Scientist: How does a small helical binder grip a surface where a few nonpolar side chains lie among charged and polar ones? That is the problem posed by this site on the Ruminiclostridium M15B/M15C DD-carboxypeptidase VanY/endolysin.

The target sequence is MPSVKFKYPDEKSVYPKLISAVNALCIAMGKSCTCTSGYRSLEKQKIINAQKLAERKDNYQKPNGAVYNKQGQCIAAEYGKSNHCYCIAMDISDGWFKALTNKEIEKFGLVKPMSYEPWHVQLIEHTGLTLAQKIALKESVLGIKRS

The starting minibinder is MARRKRISEYLLSERDLERLVERIARKYRGRSEKELFKLFYRVYAIYLRMQIREAETEEDKRFLRKELRNLKKFILKYFKKYFRAFKGKYKLRA

Predicted structure:
């Protein structure tokens, strides 16, 4: 049965309805796909940012965690910015998926919120969430607490 | 009471170390084994300094500083293991 496959097992902690929506899309298309980026733990973000700092001496980090090159361009995200950090986003690398428009995926409840990232998909119902709502979703998916 | 981090949770797991070696090897495959180890060391050293800054207790900070002082010795075996595993896949230099 066509489905999304996770390249990295520890990134599988993704909101179940998002996985189900992408699986429904895969079934409708008769094609499996690969999630190349799912859940991004704080630790994974820190190691990514550490790598960017290590690559050049003149790269620098701001207190929020973001890393910049000497031209002032952001080359690694601030901690807690990405929706991947809240278990509510997936990057899907397959060409057939990247070619799909928002009109074509909306019937599955899916949206690509950034036109310049055709791989990045979220549920439409997660558009405009507050930080508190995103944290609640993360905690629900990870099962880490309810209080 | 909220659960406090175990000291091991401040360190990279063996799986994380493997992925870091692979990412470095893939991106910089034209460099020597020695140059790749140096980069691997620098990345983990920076990561440990981040963890030291954020550790909740002075006891944890002292432990992590000790890990940082001994970092090369600690990570060399993991680097060699995973460099060897990825050498053929990415056609790495010796």

Colleague: The structures and binding changes are all computed, not measured, and reflect how a model judges each interface. The binder starts with two helices against a target helix bearing K46, I47, A50, Q51, A54 and E55. Each variant is compared with the reference, the best design so far.

Scientist: What about L to M at position 20 and R to L at position 23, in the binder's first helix?

Colleague: That is a large predicted loss. M20 packs against target I47, which leucine only grazed, but L23 cannot make arginine's hydrogen bond to target Q51. Losing that polar partner may outweigh the added packing.

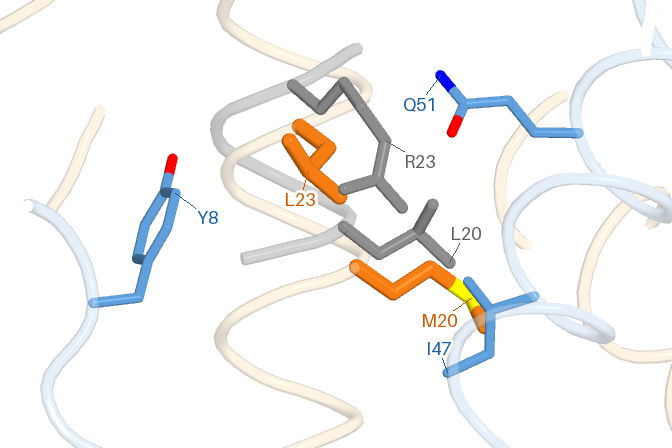
R23L and L20M near target Y8, I47 and Q51, with old side chains gray, new ones orange and target residues blue. These views use one predicted model apiece and draw its polar contacts as dashes; the text goes by what most predictions agree on, which may be fewer bonds.

Scientist: And R to K at position 42 with I to L at position 46, in the second helix?

Colleague: These are expected to reduce affinity sharply. Binder R42 hydrogen-bonds to the backbone of target A54, and binder I46 rests on target A50, L53 and A54. The variant has no reliable placement, so the fault could lie with either substitution.

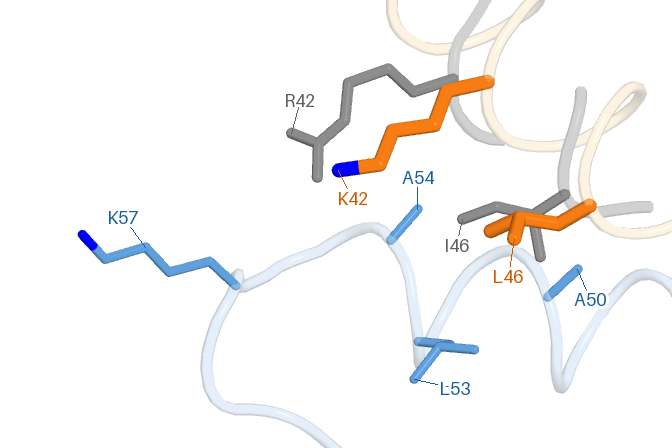
I46L and R42K beside target A50, L53 and A54.

Scientist: Suppose R goes to K at position 19, and I to V at position 46?

Colleague: The variant scores far below the reference. K19 keeps arginine's contacts, including a salt bridge to target D10. The smaller V46 holds target A50 but loses L53 and A54, and binder L39 also leaves A54, so thinner packing is the likelier cause.

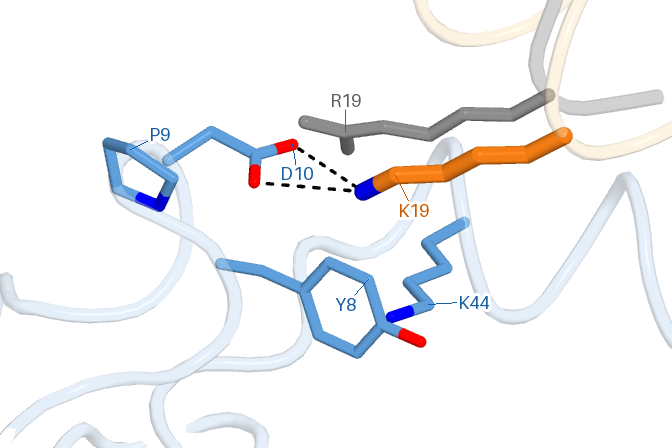
R19K near target Y8, D10 and K44.

Scientist: How about Y to R at position 28, in a loop, and M to Y at position 50?

Colleague: The pair is predicted to be deleterious. R28 replaces tyrosine's hydrogen bond to target E55 with a salt bridge. Y50 keeps methionine's packing on target K46 and A50 and adds a hydrogen bond to Q61. These plausible contacts leave the loss unexplained.

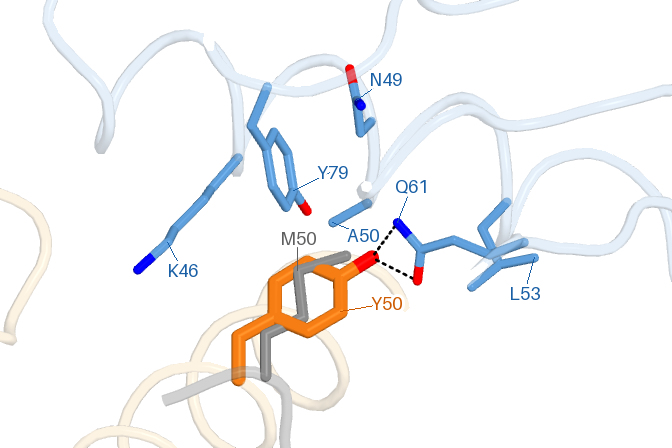
M50Y among target K46, A50 and Q61.

Scientist: What follows from L to A at position 39 and E to F at position 54?

Colleague: A much weaker binder is expected. Alanine no longer reaches target A54. F54 packs against target K46 and Y79 but gives up the salt bridge to K46, and binder Y28 lets go of target E55. The new aromatic contact apparently cannot compensate.

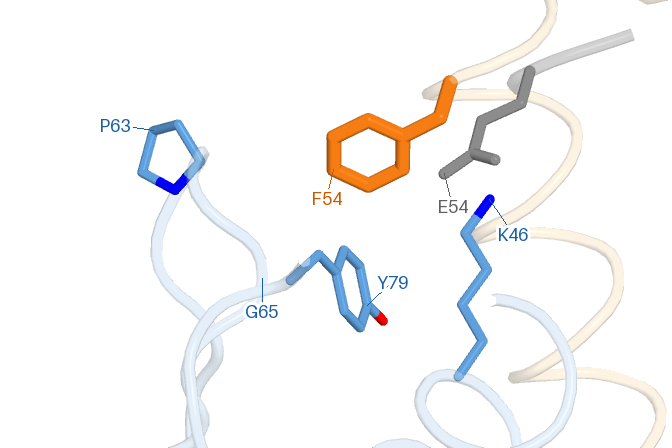
E54F beside target K46 and Y79.

Scientist: Take L to M at position 12, in a loop, with R to E at position 26.

Colleague: This is a predicted gain, and it becomes the reference. M12 lies against target I47 as leucine did, while position 26 has no stable contact either way. Binder D16 now packs on I47 and is no longer near target D10. Reduced repulsion may help, but neither substitution can be credited alone.

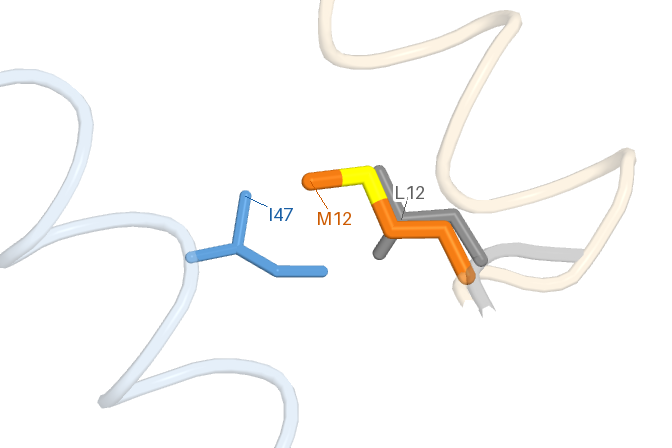
L12M next to target I47.

Scientist: On that background, R to E at position 19 and G to K at position 88?

Colleague: They are predicted to be neutral, so the reference stays. E19 trades a salt bridge with target D10 for one with K44, and now faces like charges at D10 and E11. Binder E26 pairs with target K7, while K88 makes no lasting contact. The electrostatic changes may cancel.

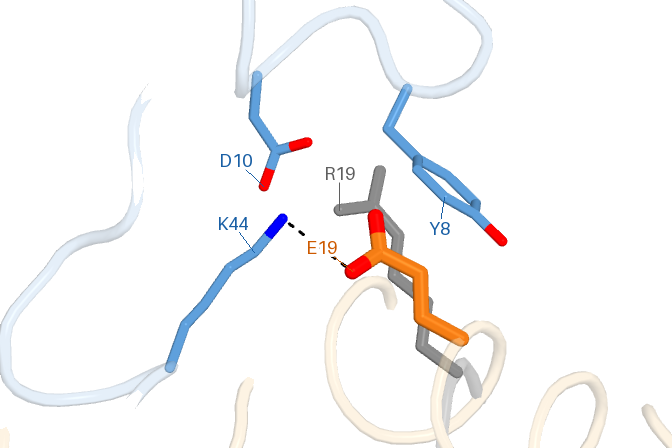
R19E near target Y8, D10 and K44.

Scientist: What of D to E at position 16 and Q to D at position 51?

Colleague: The predicted loss is large. In the reference, binder D16 packs on target I47 and binder Q51 hydrogen-bonds to target K46. Aspartate might seem a good partner for that lysine, but the model cannot place the variant with confidence, and the cause is unclear.

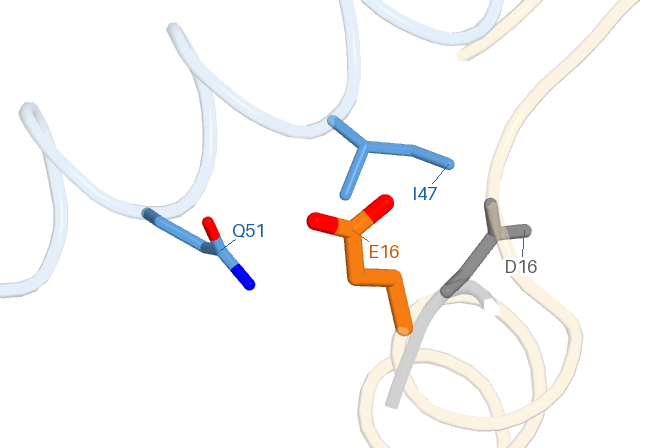
D16E beside target I47 and Q51.

Scientist: And R to K at both positions 23 and 53?

Colleague: The variant scores level with the reference and is not kept. K23 preserves the hydrogen bond to target Q51, and position 53 stays clear of the target. Together with the earlier leucine result, this suggests position 23 needs a long donor, not necessarily arginine.

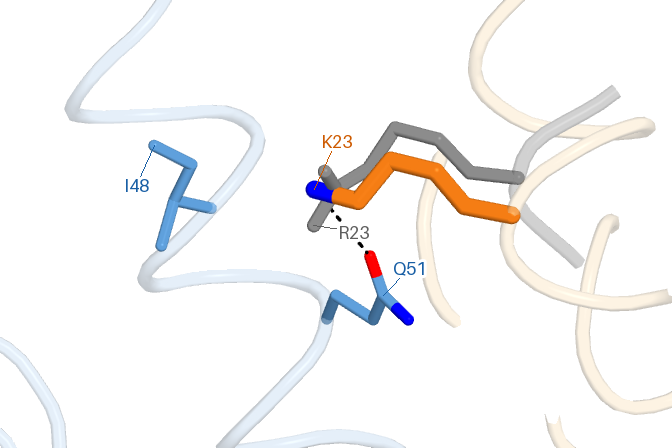
R23K near target I48 and Q51.

Scientist: How do R to Q at position 42 and M to I at position 50 fare?

Colleague: They are expected to reduce affinity greatly. R42 and M50 cover target A54 and A50 respectively in the reference, whereas the variant has no dependable binding position. Shorter side chains may fit those alanines poorly, though that is only an inference.

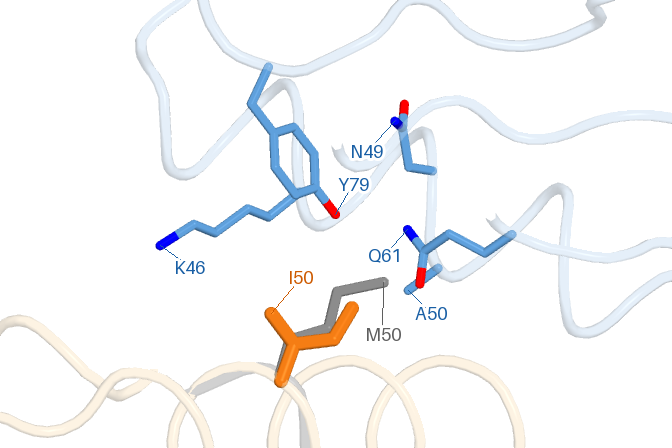
M50I near target K46, N49 and A50, with the variant laid onto the earlier design's pose.

Scientist: What about L to K at position 39 and V to T at position 43?

Colleague: That scores far below the reference. L39 and V43 cover target A54, with V43 also on A50 and Q51. In the variant the binder shifts, K39 finds no stable partner, and T43 meets target P118 and W119. Polar groups probably suit the alanine patch badly.

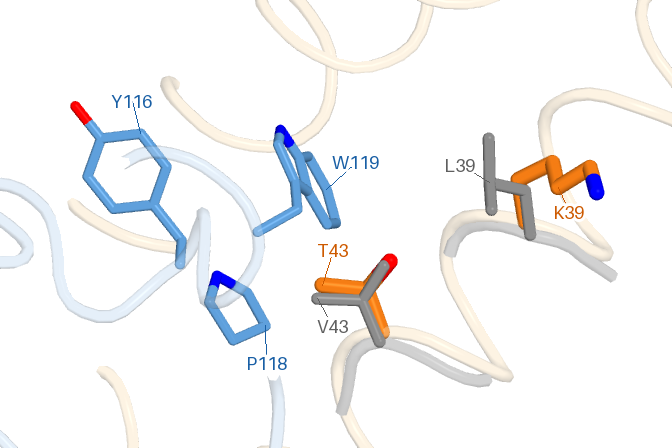
V43T and L39K with target Y116, P118 and W119, the old binder laid onto the new pose.

Scientist: Consider E to R at position 9 with Y to N at position 47.

Colleague: Together they are predicted to be strongly deleterious. Binder E9 only brushes target E43, and R9 has no firm contact. Tyrosine packs on target K46 and I47, which asparagine scarcely reaches, and binder M50 loses target A50. Removing the ring probably matters more.

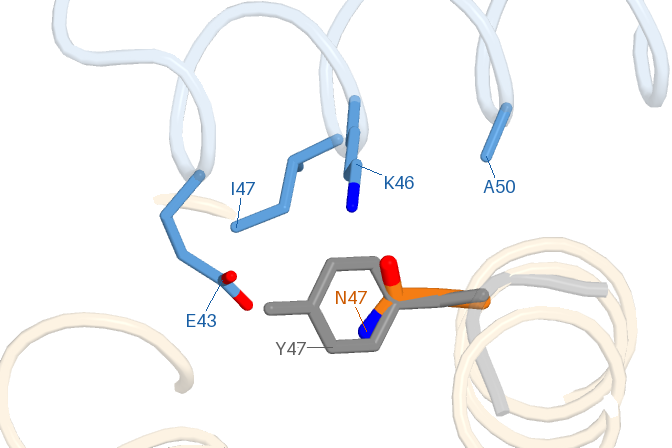
Y47N beside target K46, I47 and A50.

Scientist: And R to K at position 15 with R to L at position 53?

Colleague: No real change is predicted, and the reference stands. K15 loses arginine's salt bridge to target D10, while position 53 still makes no contact. That bridge appears dispensable.

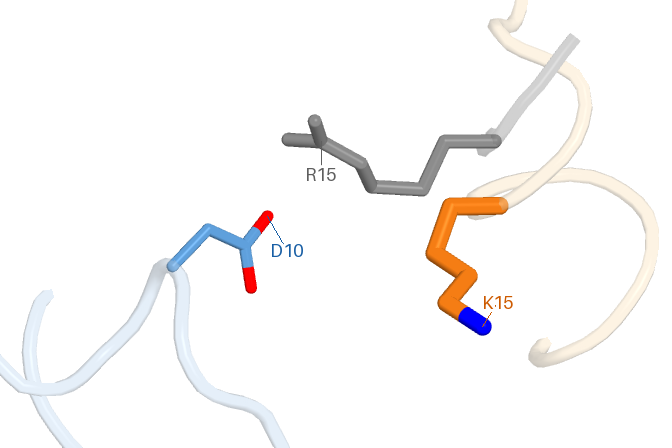
R15K near target D10.

Scientist: What if M returns to L at position 12, and Y goes to N at position 28?

Colleague: A weaker binder is expected. L12 still contacts target I47, but N28 loses tyrosine's packing and hydrogen bond with target E55, and binder L39 slips off target A54. That points toward position 28, although the reversion may contribute.

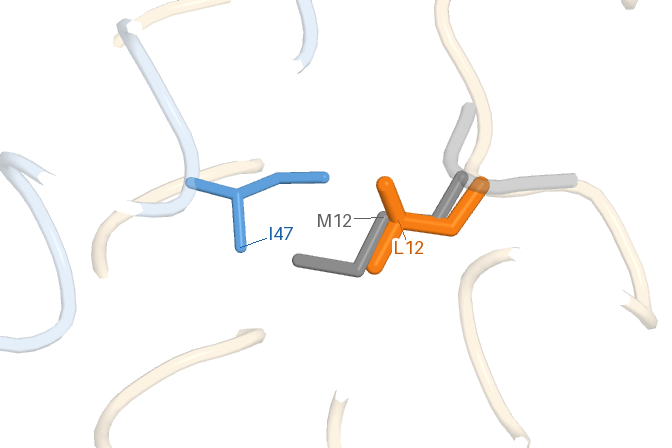
M12L next to target I47.

Scientist: How about R to E at position 19 with E to D at position 22?

Colleague: This is expected to enhance affinity, and it becomes the reference. E19 again pairs with target K44, and binder E26 with target K7. Where E22 had no stable contact, D22 forms a salt bridge with K7 and a hydrogen bond to target Y8. Since E19 appeared earlier in a neutral variant, D22 probably makes the difference, at least alongside E19.

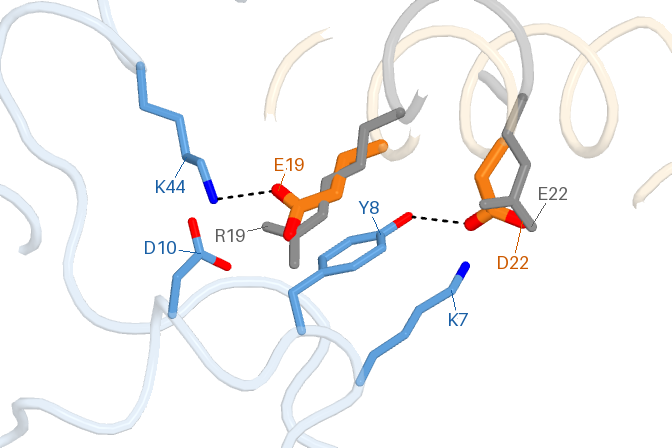
R19E and E22D near target K7, Y8, D10 and K44.

Scientist: Which design comes out best overall?

Colleague: That last one, with M12, E19, D22 and E26, is expected to be a stronger binder than the start.

Its sequence is MARRKRISEYLMSERDLEELVDRIAEKYRGRSEKELFKLFYRVYAIYLRMQIREAETEEDKRFLRKELRNLKKFILKYFKKYFRAFKGKYKLRA

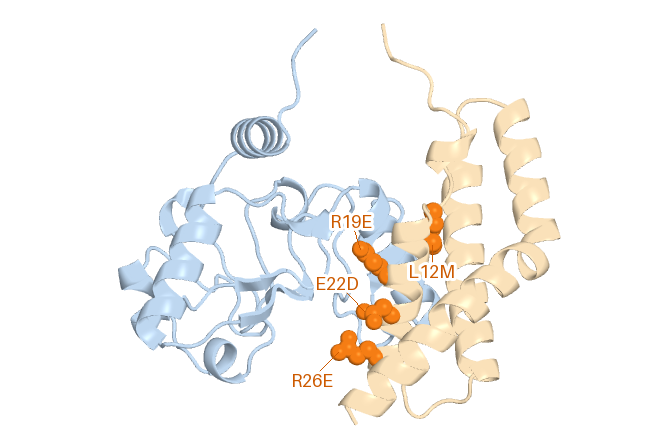
The final complex, with the target pale blue, the binder pale orange and side chains that differ from the start as orange spheres.

Scientist: So what does this target want?

Colleague: With the caution that substitutions came in pairs, the predictions favor nonpolar binder residues L39, V43, I46 and M50 over target A50, L53 and A54, with Y47 and M12 against target I47. Around that core they favor a long donor at position 23 for target Q51, tyrosine at 28 for target E55, and glutamate at 54 for target K46. Acidic residues at 19, 22 and 26 together suit target K44 and K7. The predictions disfavor shrinking the core or making it polar, and even conservative swaps at binder positions 42 and 46 look risky.